Side-chain edits to a minibinder against the UPF0311 protein Mflv_2232

The target was the bacterial UPF0311 protein Mflv_2232.

Target sequence: MTLVDIEATPALEHLLDIRIEFEAVQIFDTPVGRRLTYVVRRGRCEGPRIAGDILPGGGDWIVYGTDSVARLDVRVTLRTDDGAYVHVSSTGRVQMDDAAAARFAAGELIRHDQMAAHSSPHFDTDDGRYRWLNAVHTVAINQVSLTEVHYRVFAVR

Starting binder sequence: MAEEFARHFRGQPRPIRDIYTLIVKLALRHRDDPAYVEEIFRNAAKEARLFPPRDRRHLRAVVEISRRAHREGRLDEVVRIAES

Backbone model:
């Protein structure tokens, strides 16, 4: 007998991949942690039901804590290949050990299996072709360097 | 060398100094692998573009001085300044 009467385990279905290139980073300390604000240059999304470009002007408003956890706060606009606009927002958590952090600082791509890096993109659109995204919950696996981030995004079923 | 490094390094915000400290420490740890050290410094020079324009010349100087220090077997002096 479990605390709640739910016998199901969520299933995951690949939704899309995202690659984002950064043009700038603003890094500084605050009373609530070390802030890293990444400015998006451009990106690309590709998946079985949706493909398009990540437009410039979005960002990731990261707070890095003394626990070595980066807390992601992403906002970008996706313009689909067939002309729809989708707002994408995401939270996430990234943690690297000291060796990975040094390699990251030196410009290396830290692969998804070399750290704990996960996020959850959410989507908002009024386009009839893509309104189904509005109700989708996700989990994503991340990998990252100083200049780009990659997400493999799965819909929770 | 150390003084020249410090002139460009110490004016940078603490978080940027922490990043470049990690870079020079990594290079020192791998100093017997010249191909990897060159890759480290090449990437560091390229990625200075991510920072505000007024900081870029200082960060590129930090990388160049560190590369020179490595060639002269003096990278430990640079790391000592970065960690101070």
């Amino acid at each position: 007998m479990t605390l709640v009467d739910i016998e199901a385990t969520p299933a995951l279905e690949h939704l899309l991949d995202i690659r984002i290139e950064f043009e700038a980073v603003q890094i500084f300390d605050t009373p609530v942690g070390r802030r890293l604000t990444y400015v998006v240059r451009r990106g690309r999304c590709e998946g079985p039901r949706i493909a398009g470009d990540i437009l410039p002007g979005g960002g990731d408003w990261i707070v890095y804590g003394t626990d070595s956890v980066a807390r992601l706060d992403v906002r970008v606009t996706l313009r689909t290949d067939d002309g729809a606009y989708v707002h994408v927002s995401s939270t996430g958590r990234v943690q690297m050990d000291d060796a990975a952090a040094a390699r990251f600082a030196a410009g290396e791509l830290i692969r998804h299996d070399q750290m704990a890096a996960h996020s959850s993109p959410h989507f908002d659109t009024d386009d009839g072709r893509y309104r189904w995204l509005n109700a989708v919950h996700t989990v994503a696996i991340n990998q990252v360097s100083l200049t780009e981030v990659h997400y493999r995004v799965f819909a929770v079923r | 060398m150390a003084e020249e490094f410090a002139r460009h390094f110490r004016g940078q915000p603490r978080p940027i100094r922490d990043i470049y400290t990690l870079i020079v420490k990594l290079a020192l740890r791998h100093r017997d692998d010249p191909a990897y050290v060159e890759e480290i410094f090449r990437n560091a020079a390229k990625e200075a573009r991510l920072f505000p324009p007024r900081d870029r010349r200082h960060l590129r100087a930090v990388v160049e001085i560190s590369r020179r220090a490595h060639r002269e077997g003096r990278l430990d002096e640079v790391v000592r300044i970065a960690e101070s």

All structures and outcomes described here came from a computational model, so they are plausible predictions that have not been checked by experiment.

1. In P15A/I23V/E47P, the binder gave up Pro15, which had rested on target Ile27, Phe28, Asp29 and Arg34, along with Ile23 on target Ala105 and Glu47 on target Leu146. The variant underperformed the starting design in silico and was dropped. Ala15 no longer reached Asp29, Val23 added target Ala106, and Pro47 stayed on Leu146. Proline may have strained the binder's third helix, though its effect was not isolated.

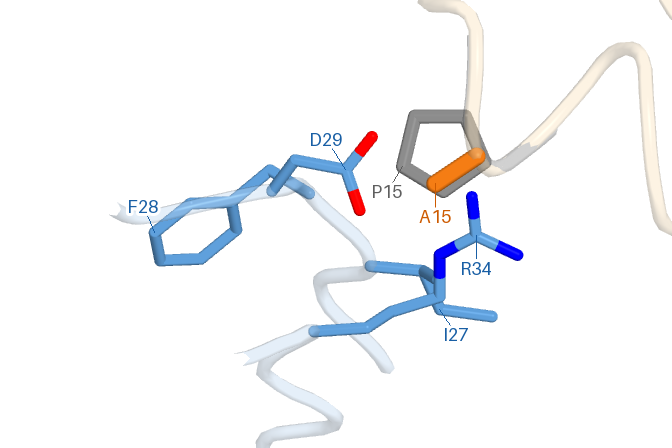
P15A beside target Ile27, Phe28, Asp29 and Arg34, with the old side chain gray, the new one orange and target residues blue. Each close-up shows one of several predicted models, with close polar atoms joined by dashes; the description keeps to bonds found in a majority of the models.

2. P15A/E39K replaced the same Pro15 together with binder Glu39, which had no lasting target contact. The modelled interaction got stronger, and this variant became the running best. Ala15 kept target Ile27, Phe28 and Arg34, while Lys39 found no partner. Binder Asp18, Ile19 and Ile40 gained packing against target Arg34, Ile27 and Ala106, respectively, suggesting that the two edits together let the helices settle more closely.

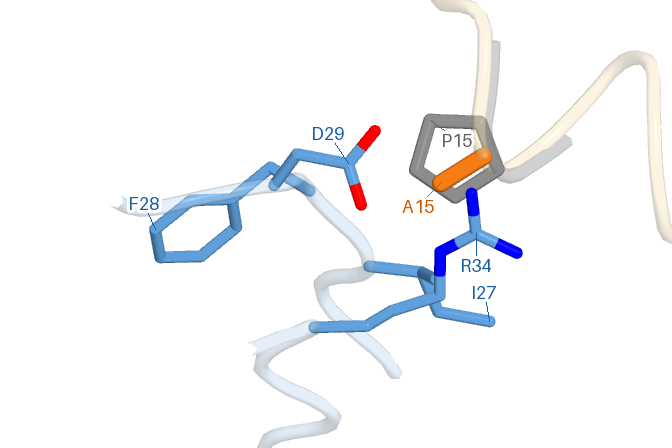
P15A with target Ile27, Phe28, Asp29 and Arg34.

3. Y36L removed a binder tyrosine that lay against target Glu108 and hydrogen-bonded to it. The edit was predicted to impair binding and was not kept. Leu36 made no stable contact, and binder Ile40 left target Ala106. Leucine is shorter and has no hydroxyl to offer a carboxylate, which probably explained the loss.

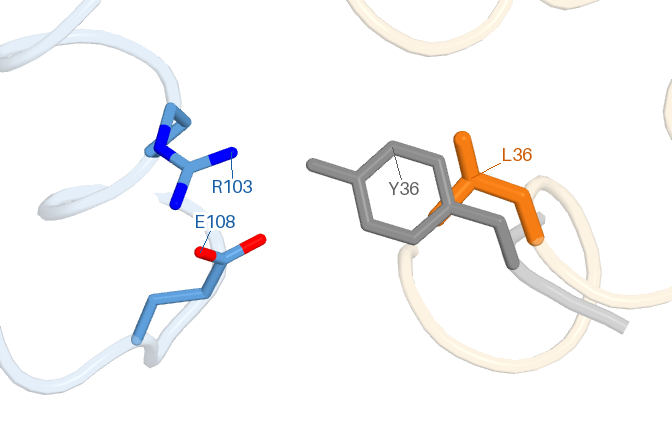
Y36L near target Arg103 and Glu108.

4. Binder Phe51, a loop residue lying on target Val25 and Ile27, was changed by F51P. The modelled interaction became much weaker, so phenylalanine stayed. Pro51 held only Ile27, binder Leu50 lost its packing on target Glu23 and Ala24, and binder Ala15 lost Ile27. The large ring likely anchored this end of the binder on the target's nonpolar strand residues, and proline may also have distorted the loop.

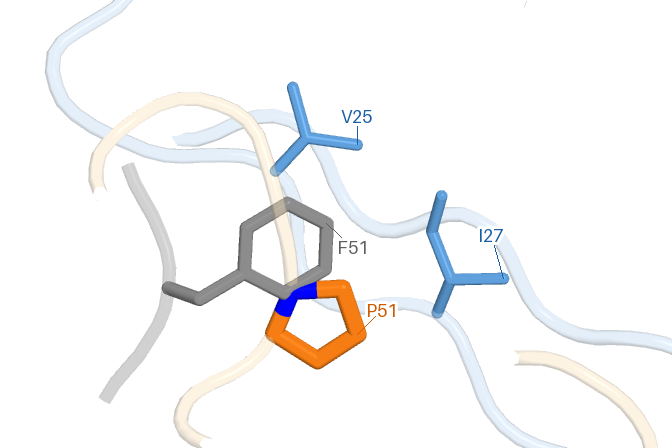
F51P against target Val25 and Ile27.

5. R14L replaced binder Arg14, which only grazed target Asp29 and Arg34. This edit was predicted to be neutral, leaving the running best unchanged. Leu14 was just as marginal a contact. With both an acid and a base nearby, removing the charge may have given up about as much attraction as repulsion.

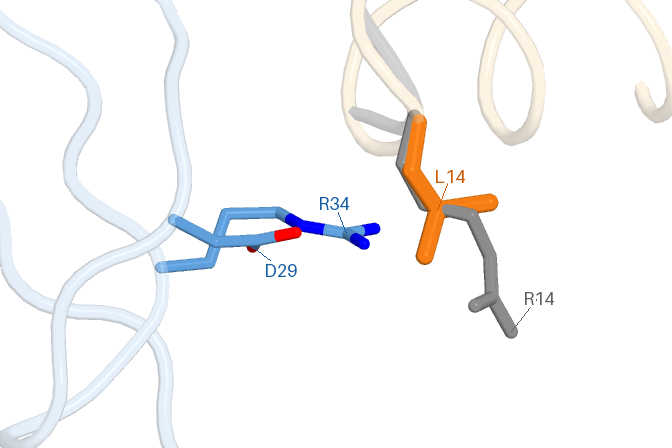
R14L near target Asp29 and Arg34.

6. A15P/Y36L restored proline where binder Ala15 touched target Ile27, Phe28 and Arg34, and removed the tyrosine bonded to target Glu108. The variant underperformed the running best by a wide margin in silico and was discarded. Pro15 regained target Asp29, but binder Asp18 and Ile19 lost their packing, and Leu36 had no partner. Since Y36L alone had cost less, proline appeared to add harm, perhaps by changing how the second helix sat.

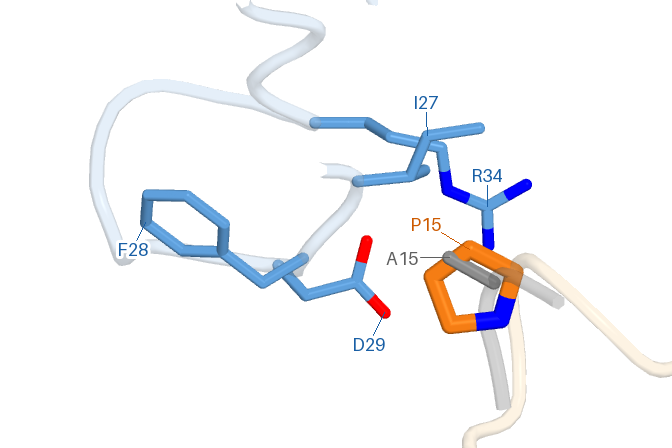
A15P beside target Ile27, Phe28, Asp29 and Arg34.

7. I40Y/F51V enlarged binder Ile40, which touched target Ala106, and shrank binder Phe51, which covered target Val25 and Ile27. The pair was predicted to be strongly deleterious and was rejected. The model could not place the binder reliably, so there were no new contacts to interpret. Crowding at position 40 and lost packing at 51 were both possible.

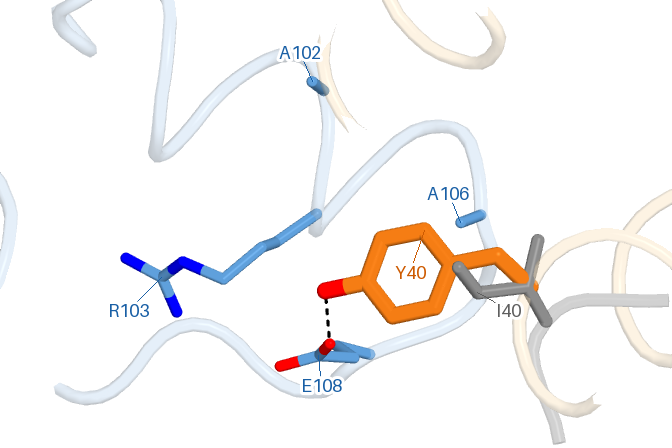
I40Y with target Ala102, Arg103, Ala106 and Glu108.

8. R29K/H30V/P52A altered three peripheral binder residues: Arg29 and His30 had no persistent target contact, and Pro52 just brushed target Val25. The variant outperformed the running best in silico, and all three edits were carried forward. None of the new side chains engaged the target consistently, so the contacts did not explain the gain.

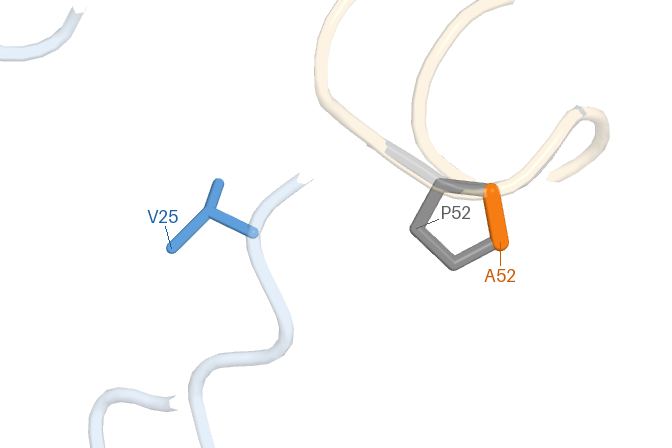
P52A near target Val25.

9. L26F/E47Q/L50Y changed binder Leu26, on target Ala102 and Arg103, binder Glu47, on target Leu146, and binder Leu50, on target Glu23, Ala24 and Leu146. Together the edits were predicted to impair binding severely, and the variant was set aside. Phe26 and Gln47 kept the same partners. Tyr50 preserved a backbone hydrogen bond with target Val25 but traded Leu146 for Thr147. The aromatic rings may have been too bulky, although such modest contact changes left the cause uncertain.

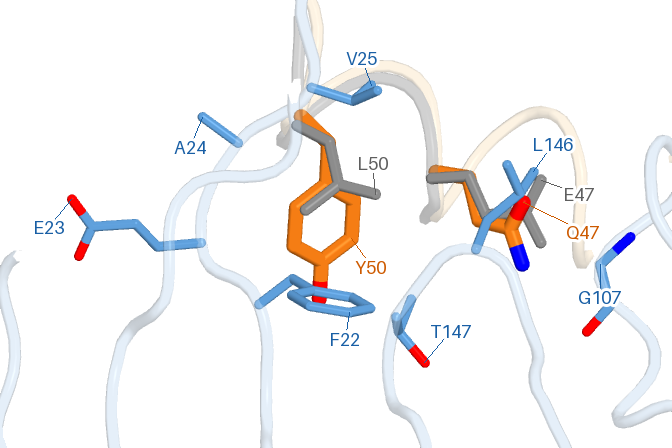
L50Y and E47Q among target Glu23, Ala24, Val25, Leu146 and Thr147.

10. L22H/Y36L replaced binder Leu22, which leaned on target Ala105, and binder Tyr36, the partner of target Glu108. The modelled interaction weakened sharply, and neither edit was retained. His22 only skimmed target Asp98 and Ala101, as Leu36 did target Arg103 and Ala106. Binder Asn43 also lost its hydrogen bond to the Ala106 backbone. Loosening two contacts around the target helix probably let the binder shift.

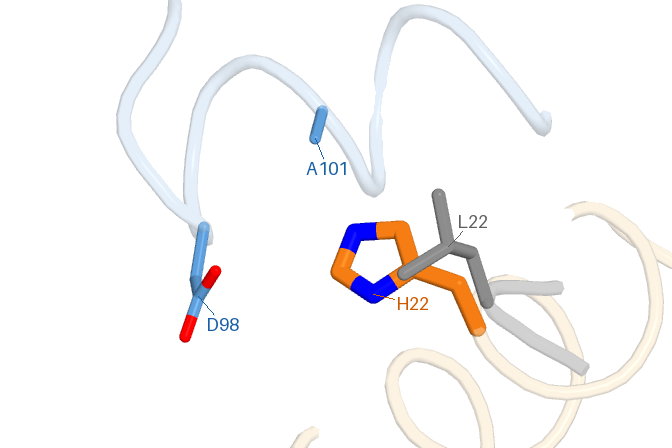
L22H near target Asp98 and Ala101, with the old binder laid onto the new pose.

11. Of the binder residues changed in A44I/E47Q/R67L, only Glu47 had a steady contact, with target Leu146. The combination was predicted to improve binding and became the running best. Ile44 reached target Ala105, Gln47 spanned target Leu146 and Thr147, and Leu67 stayed out of contact. Binder Ile16 gained target Ile27 and binder Leu26 gained target Asp98 and Ala101, while binder Leu22 left Ala105. Broader packing plausibly helped, but no single edit could be credited.

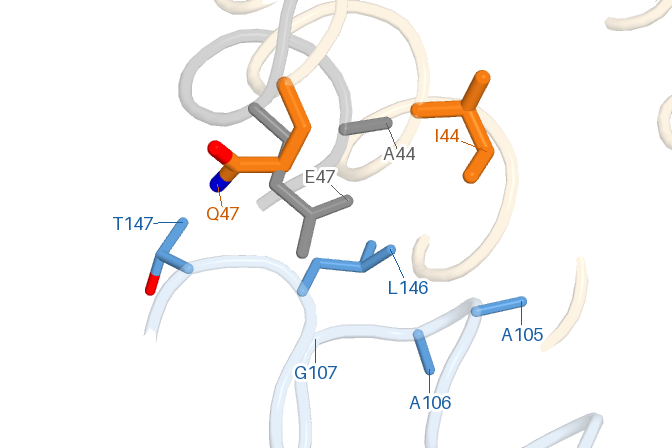
E47Q and A44I with target Ala105, Ala106, Gly107, Leu146 and Thr147.

12. L22Y acted on binder Leu22, by then without a regular target partner. The edit was predicted to be beneficial and was carried forward. Tyr22 hydrogen-bonded to target Asp98 and lay against target Ala101, although binder Ile44 eased off target Ala105. Tyrosine seemed to bridge a gap that leucine could not, covering a small nonpolar residue with its ring while its hydroxyl reached the acid.

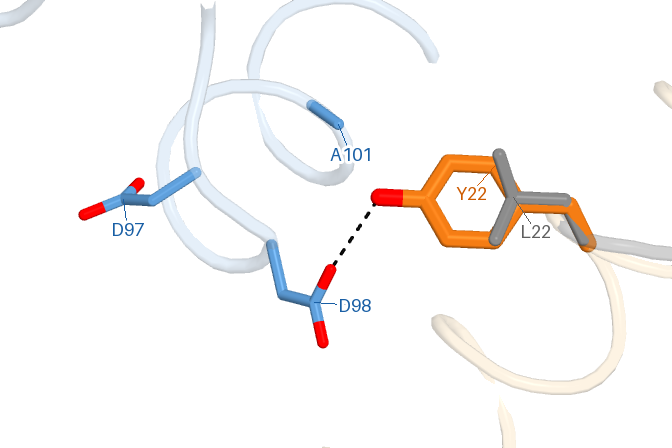
L22Y beside target Asp97, Asp98 and Ala101.

13. R14A/D18L/Y36M replaced three polar binder residues. Arg14 now formed a salt bridge with target Asp29, Asp18 formed one with target Arg34, and Tyr36 touched target Ala106 while bonding to Glu108. The variant greatly underperformed in silico, so the running best stood. Ala14 lost contact, Leu18 lay on target Phe28, Asp29 and Arg34, and Met36 moved to target Ala102 and Arg103. Nonpolar packing apparently could not make up for the lost polar pairings.

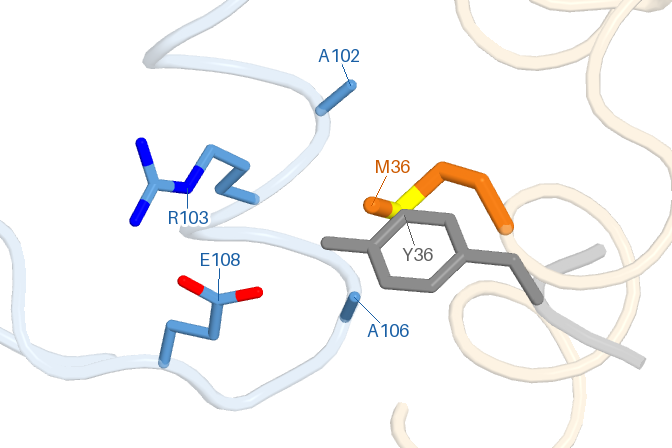
Y36M among target Ala102, Arg103, Ala106 and Glu108.

14. Y36L was made alone in the updated binder, where Tyr36 met target Ala106 and Glu108. The modelled interaction got weaker, and tyrosine was retained. Leu36 scarcely reached Ala106, binder Lys39 lost its salt bridge with Glu108, and binder Ile23 came off target Ala105. Beyond making its own hydrogen bond, the tyrosine probably helped hold neighbouring contacts in place.

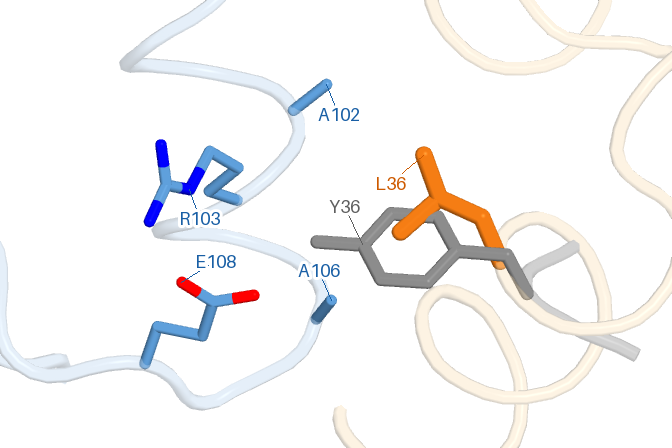
Y36L with target Ala102, Arg103, Ala106 and Glu108.

15. A15Q/I16W/L26K edited the binder's second helix, where Ala15 touched target Ile27, Phe28 and Arg34, Ile16 shared Ile27, and Leu26 covered target Asp98, Ala101 and Ala102. These edits were predicted to impair binding greatly and were dropped. No dependable binding arrangement emerged. Added bulk at the target strand, or a charge facing the target alanines, might have spoiled the fit.

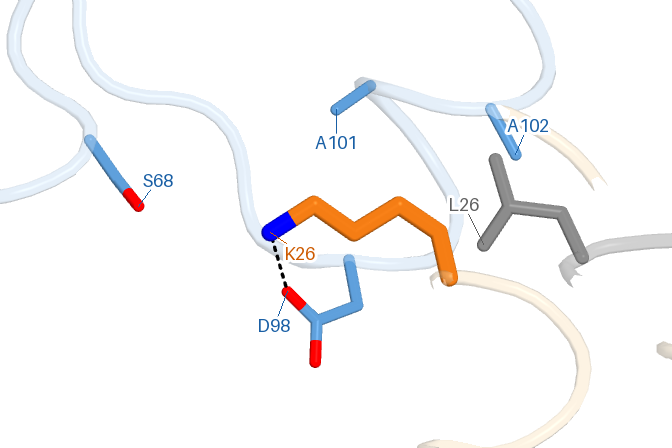
L26K near target Ser68, Asp98, Ala101 and Ala102.

16. A15D/I19L/Y36N changed binder Ala15 and Ile19, both on target Ile27, and binder Tyr36, on target Ala106 and Glu108. A far weaker modelled interaction ruled the variant out. Leu19 still met Ile27, but Asp15 hardly did, and Asn36 had no stable partner. Binder Asp18 also lost its salt bridge with target Arg34. A carboxylate likely suited the close packing at position 15 poorly, and asparagine was probably too short to reach Glu108.

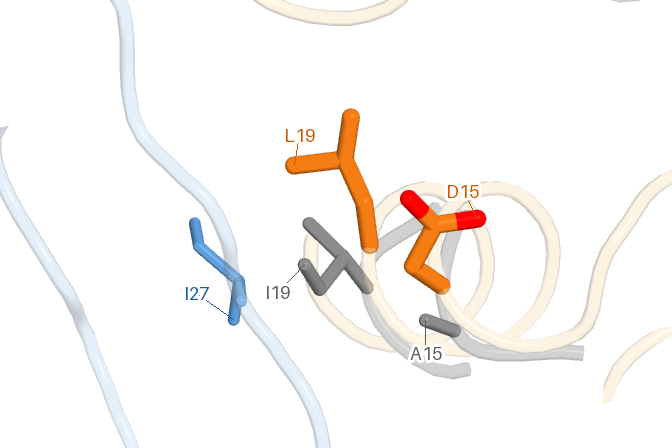
A15D and I19L beside target Ile27, with the old binder laid onto the new pose.

17. A15W/Y36M/I44F replaced binder Ala15 at target Ile27, Phe28 and Arg34, binder Tyr36 at target Ala106 and Glu108, and binder Ile44, which lightly touched target Ala105. Predicted to be highly deleterious, the set was not adopted. Trp15 kept only a glancing contact with Ile27, Met36 turned to target Ala102 and Arg103, and Phe44 found no partner. Binder Tyr22 lost its hydrogen bond to target Asp98. The larger rings may have displaced the binder, compounding the loss of Tyr36.

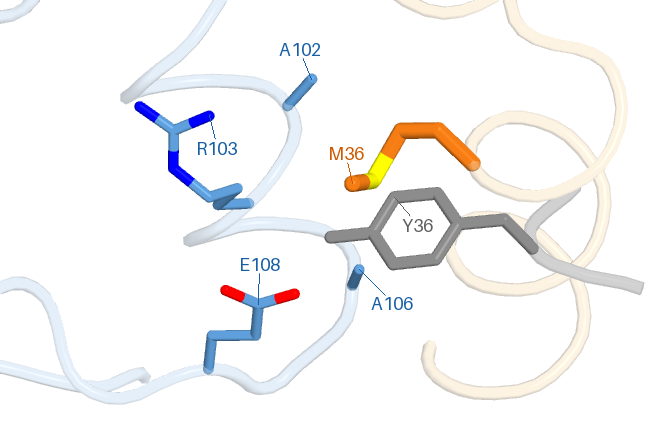
Y36M beside target Ala102, Arg103, Ala106 and Glu108.

18. R14Y/L26H/N43T replaced binder Arg14, paired with target Asp29, and binder Leu26, on target Asp98, Ala101 and Ala102. It also removed binder Asn43, which hydrogen-bonded to the target Ala105 backbone and touched Ala106 and Gly107. The variant underperformed heavily in silico and was discarded. Tyr14 made only faint contacts, His26 kept just Ala102, and Thr43 just Gly107. Binder Lys29 also lost its salt bridge with Asp98, so several losses probably added up.

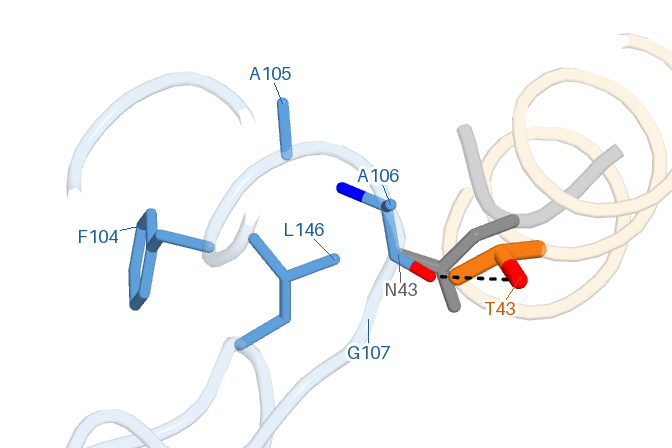
N43T among target Phe104, Ala105, Ala106, Gly107 and Leu146.

The best design overall was variant 12, which carried P15A/L22Y/R29K/H30V/E39K/A44I/E47Q/P52A/R67L. It far outperformed the starting design in silico, and its interface was predicted with confidence.

Final binder sequence: MAEEFARHFRGQPRAIRDIYTYIVKLALKVRDDPAYVEKIFRNIAKQARLFAPRDRRHLRAVVEISLRAHREGRLDEVVRIAES

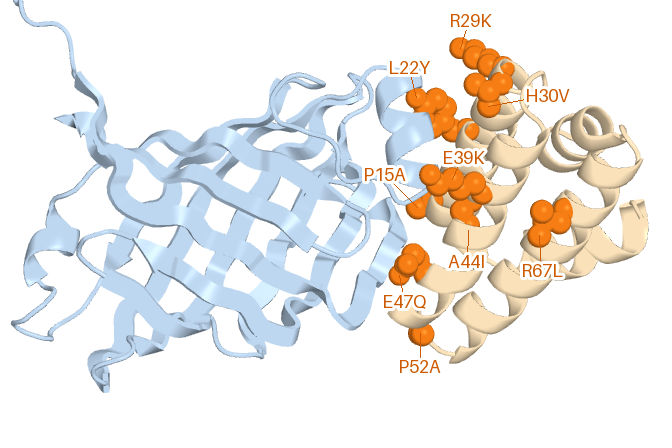
The whole final complex, with the target pale blue, the binder pale orange and side chains that differ from the start as orange spheres.

The predictions favored a binder that gripped two regions of this target. At the strands, binder Ala15, Ile16, Ile19 and Phe51 gathered around target Ile27, with a small side chain preferred at 15 and a large ring at 51. Binder Leu50 made a backbone hydrogen bond with target Val25, and binder Gln47 lay on target Leu146 and Thr147. An acid at binder position 18 complemented target Arg34, whereas binder Arg14 appeared dispensable when changed alone, before its salt bridge had formed.

At the target's alanine-rich helix, the predictions favored aliphatic side chains at binder positions 23, 26 and 40, bordered by polar contacts. Single edits gave the clearest support to two binder tyrosines, Tyr22 reaching target Asp98 and Tyr36 reaching target Glu108. Binder Lys29 and Lys39 paired with those same acids, and binder Asn43 bonded to the target backbone.

The predictions argued most directly against replacing binder Tyr36 or Phe51. On the less certain evidence of combined edits, they also favored avoiding proline, charge or bulk at binder position 15, proline at 47, aromatic or charged residues at 26, and larger rings at 40, 44 and 50.